Mutating a minibinder against ribosomal protein uS17

The target is bacterial small ribosomal subunit protein uS17: MAARKLQGTVVSDKMDKTRVVAVSRLAKHPIYQKMYKVTARFKAHDEQNEYKMGDVVIIEETRPVSRDKRFRIVGKI

The starting binder is: GEPFSAENNVVFEVEVEGKPPFVVAKKGATKAAVRARIREETGKENIRVRRADRRYAKDLFAMIRELFGDDLSADSEVVIEVPQ

Predicted structure:
């Protein structure tokens, strides 16, 4: 199984070598028959501080770089 | 780290004037902290925040875990936009 990859948008670039990436998914509630948009925010490693707020990026699961950081940015779309 | 769960993460229902209600799940947050952040992000003053009912929260956690699986931990922040 390939490393887990998620697509999201950078919503914070304030931290050194760290970006907050928002990943959204749609779910249909089985009872209410309505679409829920669910967004999770992930901290992703950006060694070169290359990615900025608004960039659409791919993050890949990696071994933890820090307490909250189990992903790294591997590219921009 | 700690698992993303109802035991570790607090769920708030949020109402902002002119917007559909949404839900935020966050570790250790208070109503005041959630309100302040939403005011900062939206610029709106009419914001209501309440802690979600435990049963409702459990259903939401089940949905979140189905969508994101093991990618989440207690430190993860999740926002759910409630249907229109």
């Amino acid at each position: 199984m390939a490393a887990r990859k998620l697509q999201g948008t950078v919503v914070s670039d304030k931290m050194d070598k760290t970006r907050v990436v928002a990943v959204s998914r749609l779910a249909k509630h089985p009872i209410y028959q309505k679409m829920y948009k669910v967004t999770a925010r992930f901290k992703a490693h950006d060694e070169q501080n290359e990615y900025k707020m608004g960039d659409v990026v791919i993050i890949e699961e990696t071994r933890p770089v820090s307490r909250d950081k189990r992903f790294r940015i591997v590219g921009k779309i | 780290g700690e698992p993303f769960s109802a035991e570790n993460n607090v769920v708030f229902e949020v109402e902002v004037e002119g917007k559909p209600p949404f839900v935020v799940a966050k570790k250790g947050a208070t109503k005041a902290a959630v309100r302040a952040r939403i005011r900062e992000e939206t610029g709106k003053e009419n914001i209501r925040v309440r802690r979600a009912d435990r049963r409702y929260a459990k259903d939401l956690f089940a949905m979140i875990r189905e969508l994101f699986g093991d990618d989440l931990s207690a430190d993860s922040e999740v926002v759910i936009e409630v249907p229109q």

All structures and binding effects described here are computed predictions, not laboratory measurements.

Predict the consequence of the binder mutations Phe68Ile + Leu72Val for target engagement.

Prediction: Probably much weaker engagement than the starting design, which serves as the template. Binder Phe68, in helix 2, lies across target Val23, Arg25, Val38 and Ala40, while loop residue Leu72 meets target Phe42. The variant has no reliably modelled position on the target. Smaller side chains may leave this largely nonpolar patch underfilled.

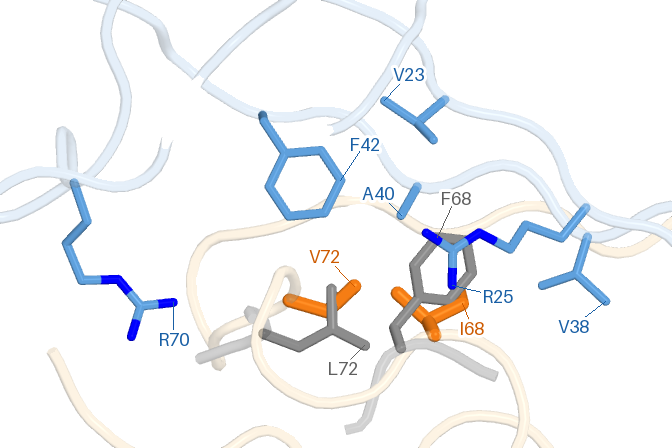
Phe68Ile + Leu72Val laid onto the template's pose near target Val23, Arg25, Val38, Ala40 and Phe42, with old side chains gray, new ones orange and target residues blue. In every panel, a dashed line is a polar contact in that particular model; the discussion ignores those that don't recur across predictions.

What's the binding verdict on Asp71Leu + Glu81Phe?

Prediction: Unfavorable, with weaker binding. In the binder's loop, Leu71 keeps the aspartate's contacts with target Arg4, Leu6 and Phe71 but gives up its salt bridge to Arg4, which binder Asp70 now makes. In strand 4, Phe81 only grazes the target, losing the glutamate's backbone hydrogen bonding and salt bridge with target Lys37. That loosened strand may explain the decline.

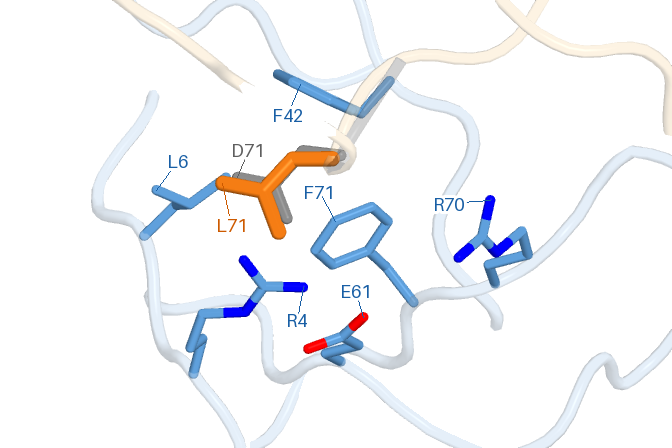
Asp71Leu with target Arg4, Leu6, Glu61 and Phe71.

For the Ile64His + Phe68Leu variant, indicate the direction of any change in binding.

Prediction: Sharply downward, with no dependable complex. In the template's helix 2, Ile64 only brushes target Val38, whereas Phe68 covers a broad patch. Leucine may be a poor substitute for that ring, although the more polar His64 could also contribute.

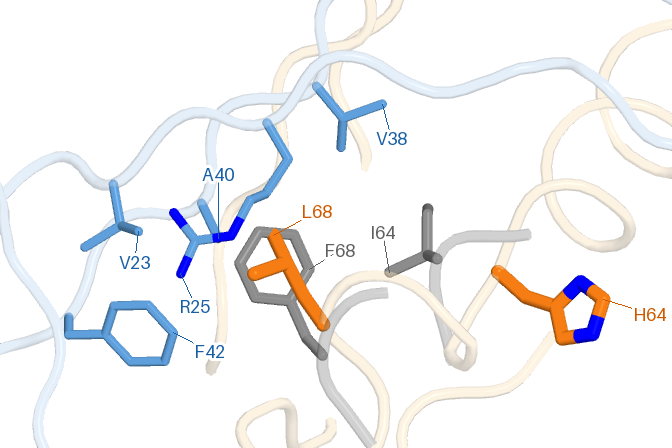
Ile64His + Phe68Leu with target Val23, Arg25, Val38 and Ala40.

Is Leu67Trp + Phe68Glu a stronger or weaker binder than the template?

Prediction: Much weaker, and its placement is uncertain. Binder Leu67, in helix 2, rests against target Ala27 and Val38 and hydrogen bonds to Arg25 through its backbone. Tryptophan may crowd this spot, while Glu68 brings a charge to the mostly nonpolar surface that the phenylalanine covers.

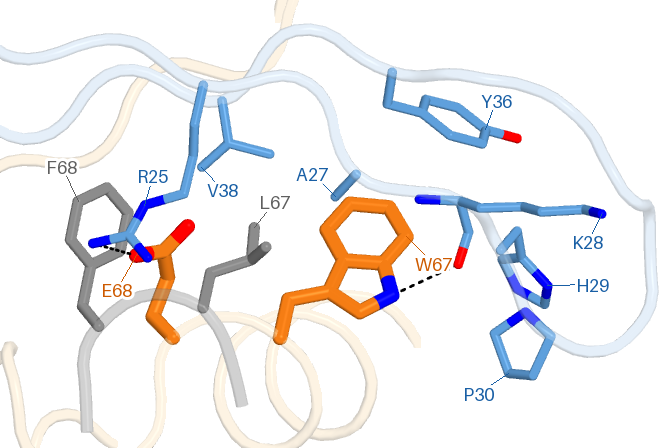
Leu67Trp + Phe68Glu with target Arg25, Ala27 and Val38.

Predict the consequence of Leu67Tyr + Asp70Glu for target engagement.

Prediction: Probably far weaker engagement, without a settled binding position. Binder Asp70 is a loop residue at the fringe of target Arg4 and Arg70, and glutamate preserves its charge. The likelier cause is therefore another bulky ring replacing Leu67, though neither mutation is tested alone.

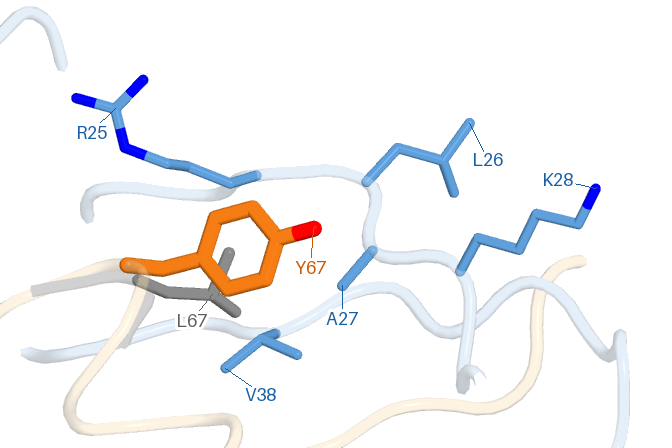
Leu67Tyr with target Arg25, Ala27 and Val38.

What's the binding verdict on Asp70Trp + Leu72Phe?

Prediction: Strongly unfavorable, with no trustworthy arrangement of the pair. Both loop positions become aromatic, removing an acid near target Arg4 and Arg70 and enlarging the side chain that meets target Phe42. The loop may be unable to accommodate the bulk.

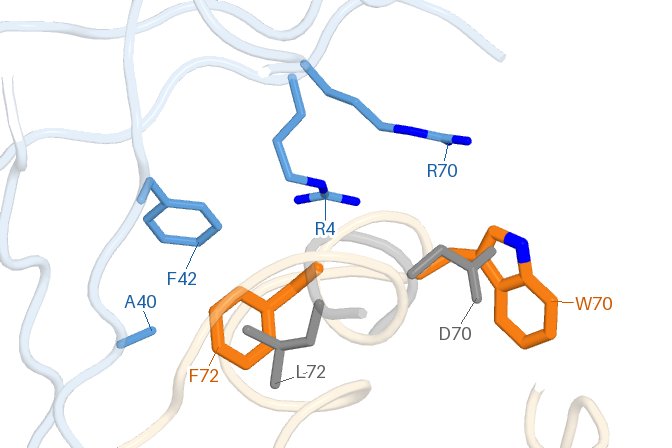
Asp70Trp + Leu72Phe with target Arg4, Phe42 and Arg70.

For Glu77Asp, indicate the direction of any change in binding.

Prediction: Downward. Binder Glu77, in strand 4, holds target Arg41 through both backbone hydrogen bonding and a salt bridge. Aspartate retains the backbone pairing but loses the bridge, presumably because it is too short. A new salt bridge between binder Glu40 and target Lys14 does not compensate.

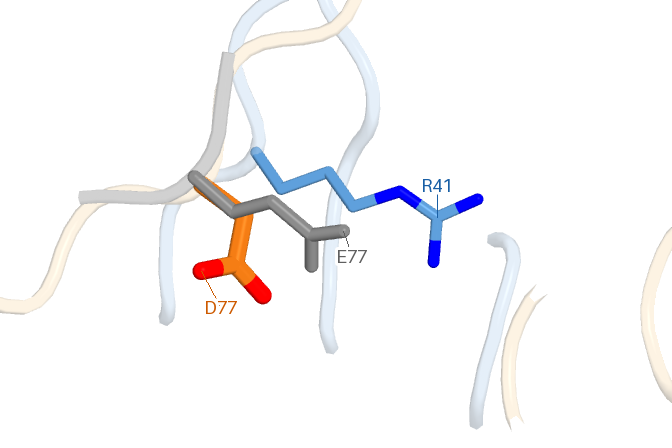
Glu77Asp with target Arg41.

Is Arg37Ile + Glu81Gly a stronger or weaker binder than the template?

Prediction: Weaker. Replacing Arg37 in binder helix 1 removes a positive charge near target Arg41, which might be expected to help. However, Gly81 keeps only the backbone pairing with target Lys37, losing the side-chain packing and salt bridge. Those losses, perhaps with glycine's flexibility, seem to outweigh any relief.

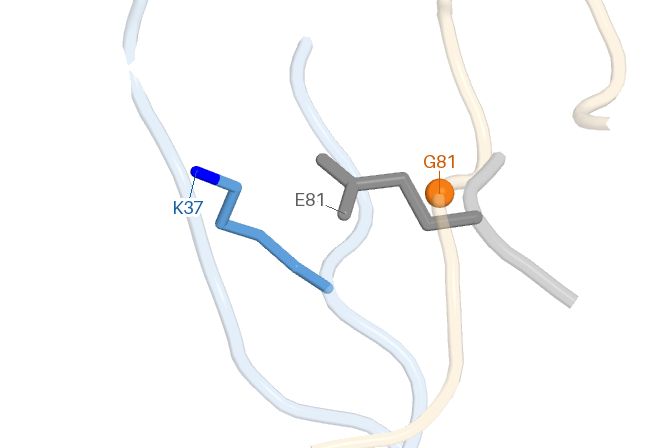
Glu81Gly with target Lys37.

Predict the consequence of Leu72Glu + Val78Glu for target engagement.

Prediction: Probably much weaker engagement, with no convincing docked structure. Binder Leu72 and strand residue Val78 cover target Phe42 and Ala40, respectively. Burying glutamates there would likely strip water from their charges with little in return.

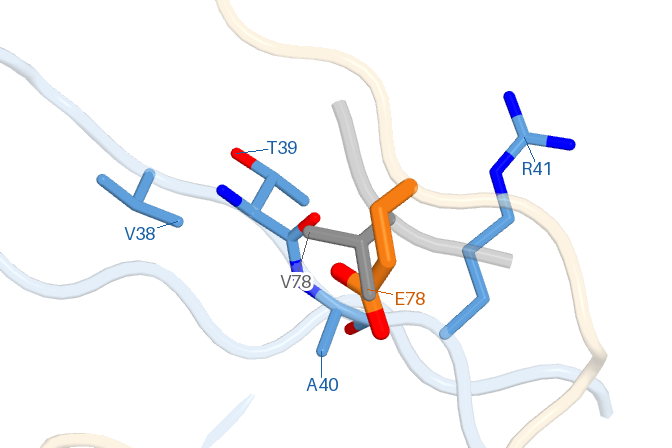
Val78Glu with target Val38, Thr39, Ala40 and Arg41.

What's the binding verdict on Asp71Leu + Val79Phe?

Prediction: Favorable, with stronger binding, so this variant becomes the template. Binder Leu71 nestles against target Arg4, Leu6, Phe42 and Phe71 and removes an acid from beside target Glu61, while binder Asp70 takes over the Arg4 salt bridge. In strand 4, Phe79 preserves backbone pairing with target Thr39 and adds contact with Arg41, whose flat charged group suits an aromatic ring. Either mutation could contribute.

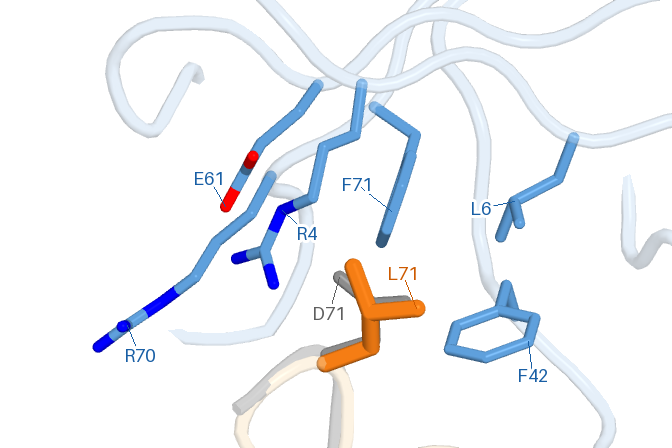
Asp71Leu with target Arg4, Leu6, Phe42, Glu61 and Phe71.

For Leu72Phe, indicate the direction of any change in binding.

Prediction: Steeply downward, and the binder no longer docks reliably. This mutation alone is enough for a large loss. The space that leucine occupies beside target Phe42 apparently does not suit a rigid ring, even a nonpolar one.

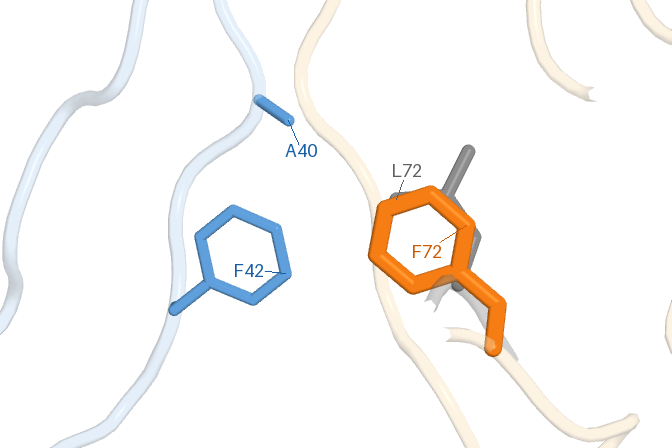
Leu72Phe with target Ala40 and Phe42.

Is Leu72Trp + Val82Ile a stronger or weaker binder than the template?

Prediction: Far weaker, again with an unresolved binding position. Binder Val82, just past strand 4, contacts target Tyr36, and isoleucine is a modest enlargement. Trp72 is the more plausible cause, since the smaller phenylalanine is already poorly tolerated beside target Phe42.

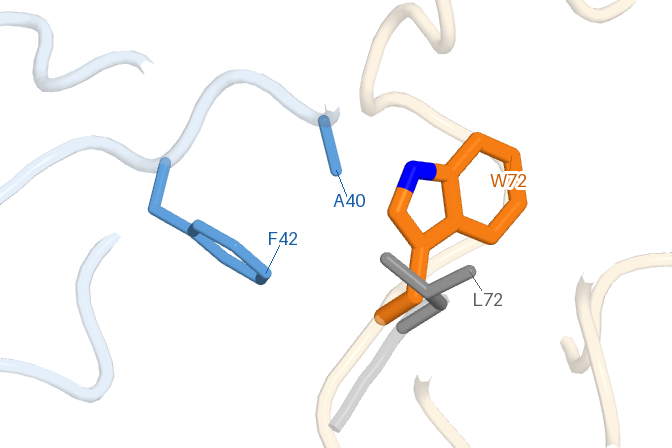
Leu72Trp with target Ala40 and Phe42.

Predict the consequence of Leu72Ile + Ser76Asn for target engagement.

Prediction: Probably stronger engagement, and both mutations enter the template. Binder Ile72 maintains contact with target Phe42 at the same size as leucine. Nearby in the loop, Ser76 has no lasting target contact, whereas Asn76 hydrogen bonds to the backbone of target Arg41. That bond may explain the gain, despite lost contacts between binder Phe68 and target Val38 and between binder Leu71 and target Phe42.

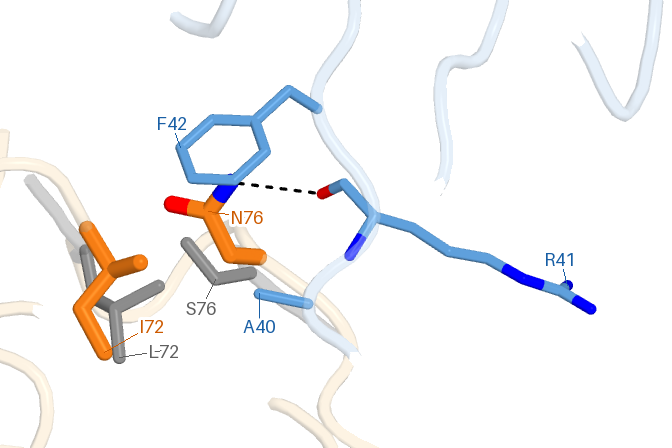
Leu72Ile + Ser76Asn with target Ala40, Arg41 and Phe42.

What's the binding verdict on Asp59Glu + Glu77Asp?

Prediction: Unfavorable, with weaker binding. Binder position 59, in helix 2, merely trades a glancing contact with target Pro30 for one with His29. Asp77 again loses the salt bridge to target Arg41, which probably accounts for the decline, as it matches the single mutation.

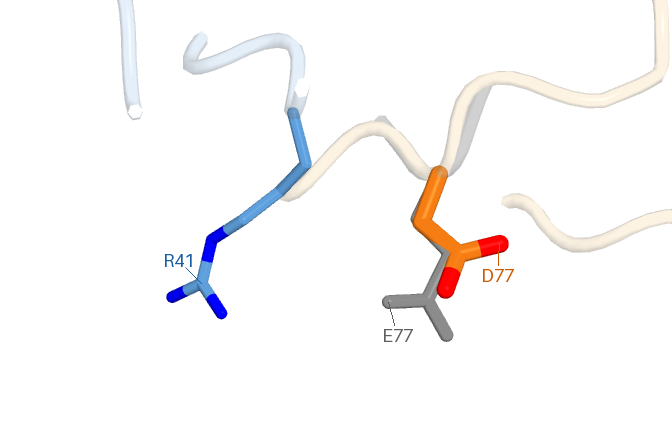
Glu77Asp with target Arg41.

For Asp59Pro, indicate the direction of any change in binding.

Prediction: Upward, so Pro59 joins the template. Where aspartate only skims target Pro30, proline sits against it. Binder Leu60 also gains contact with target His29, and binder Met63 with target Pro30. The nonpolar ring seems to settle this part of helix 2 against the target's loop.

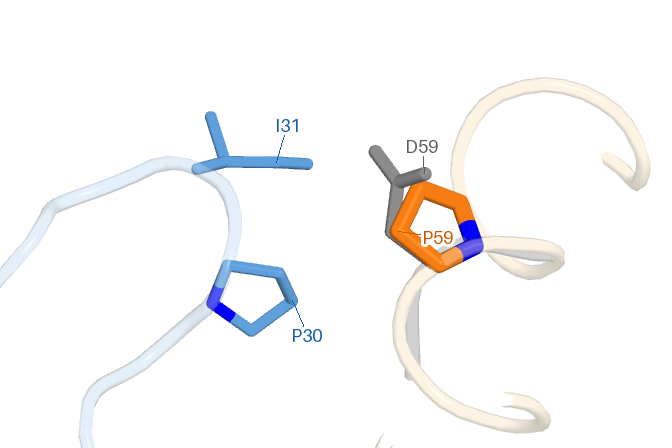
Asp59Pro with target Pro30 and Ile31.

Is Leu71Asp a stronger or weaker binder than the template?

Prediction: Much weaker. Restoring aspartate recovers its salt bridge with target Arg4, but returns a charge to the nonpolar surface of target Leu6 and Phe71, close to the like-charged Glu61. Binder Ile72 also loses target Phe42, and binder Glu77 its bridge to target Arg41. This reversal isolates the value of Leu71 and suggests that Glu81Phe caused the earlier decline when the two were paired.

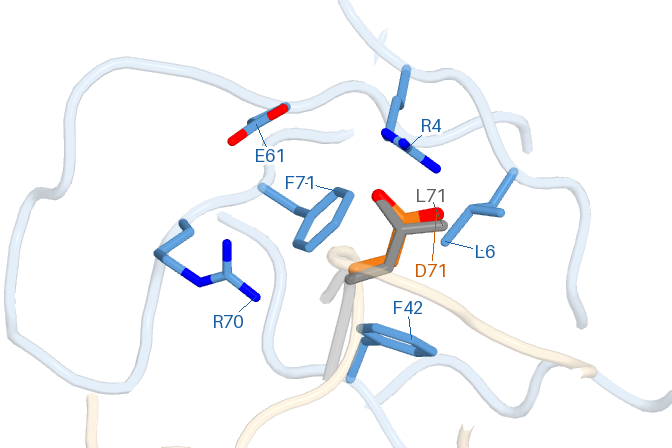
Leu71Asp with target Arg4, Leu6, Phe42, Glu61 and Phe71.

Predict the consequence of Leu71Arg + Asn76Lys for target engagement.

Prediction: Probably far weaker engagement. Binder Arg71 still reaches target Leu6 and Phe71 but brings positive charge close to target Arg4 and Arg25. Binder Lys76 makes only fleeting contacts and lacks the asparagine's hydrogen bond to the target Arg41 backbone. Repulsion and the missing bond may both matter.

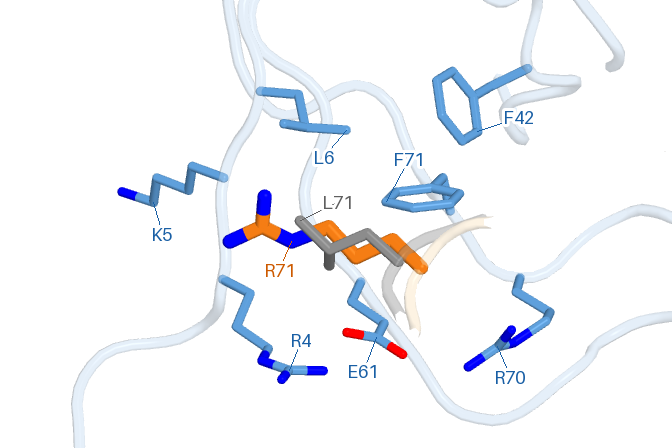
Leu71Arg with target Arg4, Leu6, Glu61 and Phe71.

What's the binding verdict on Glu81Ala + Pro83Ile?

Prediction: Unfavorable, with weaker binding. Binder Ala81 keeps backbone pairing with target Lys37 but loses the side-chain contact. Near the binder's C-terminus, Ile83 gains backbone hydrogen bonding with target Met35 and contact with Lys37, but gives up the proline's contact with Leu26. Binder Pro59 and Leu60 also lose their hold on target His29 and Pro30, so the losses appear to outweigh the gains.

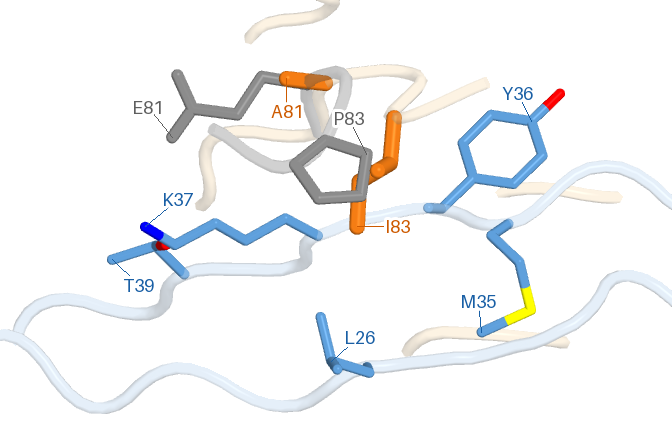
Glu81Ala + Pro83Ile with target Leu26, Met35, Tyr36 and Lys37.

For Met63Ser + Glu77Gln, indicate the direction of any change in binding.

Prediction: Sharply downward. Binder Met63, in helix 2, spans target Ala27, Pro30 and Val38. Serine exchanges that packing for a hydrogen bond to target Tyr36, and binder Pro59 and Leu60 lose their contacts with target His29 and Pro30. Neutral Gln77 keeps backbone pairing with target Arg41 but cannot form the salt bridge. Both mutations plausibly contribute.

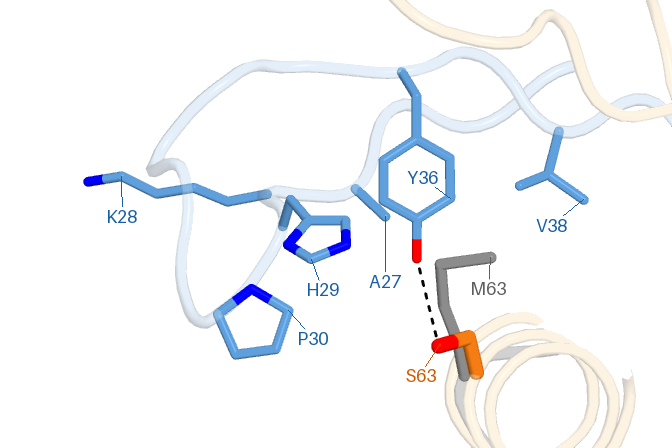
Met63Ser with target Ala27, Pro30, Tyr36 and Val38.

The best design overall carries Asp59Pro + Asp71Leu + Leu72Ile + Ser76Asn + Val79Phe. Its interface is modelled with confidence, and it is predicted to bind far better than the starting design.

Its sequence is: GEPFSAENNVVFEVEVEGKPPFVVAKKGATKAAVRARIREETGKENIRVRRADRRYAKPLFAMIRELFGDLISADNEVFIEVPQ

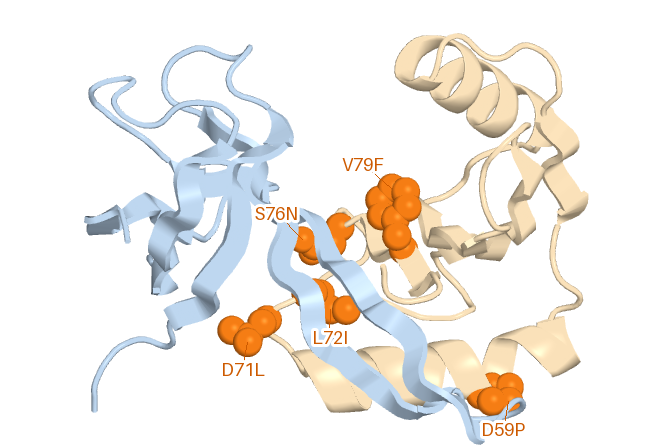
The final complex, with the target pale blue, the binder pale orange and side chains that differ from the start as orange spheres.

The predictions favor a binder whose strand 4 pairs with the target backbone at Lys37, Thr39 and Arg41. Binder position 77 wants glutamate, with the charge and reach for target Arg41, and glutamate at 81 is worth keeping beside target Lys37. Binder Asn76 and Phe79 add a hydrogen bond and an aromatic contact at target Arg41, though each is introduced alongside another mutation.

The rest of the interface favors well-fitted nonpolar side chains. Binder Pro59, Met63, Leu67 and Phe68 cover the target around Arg25, Ala27, Pro30, Val38 and Ala40. Binder Leu71 suits target Leu6 and Phe71, leaving the Arg4 salt bridge to binder Asp70, and position 72 accepts leucine or isoleucine against target Phe42.

The clearest things to avoid are aspartate at binder positions 71 and 77 and an aromatic ring at 72. Paired mutations also caution against bulky rings at 67, replacing Phe68, shrinking Met63 or residue 72, and placing a charge at 71, 72 or 78.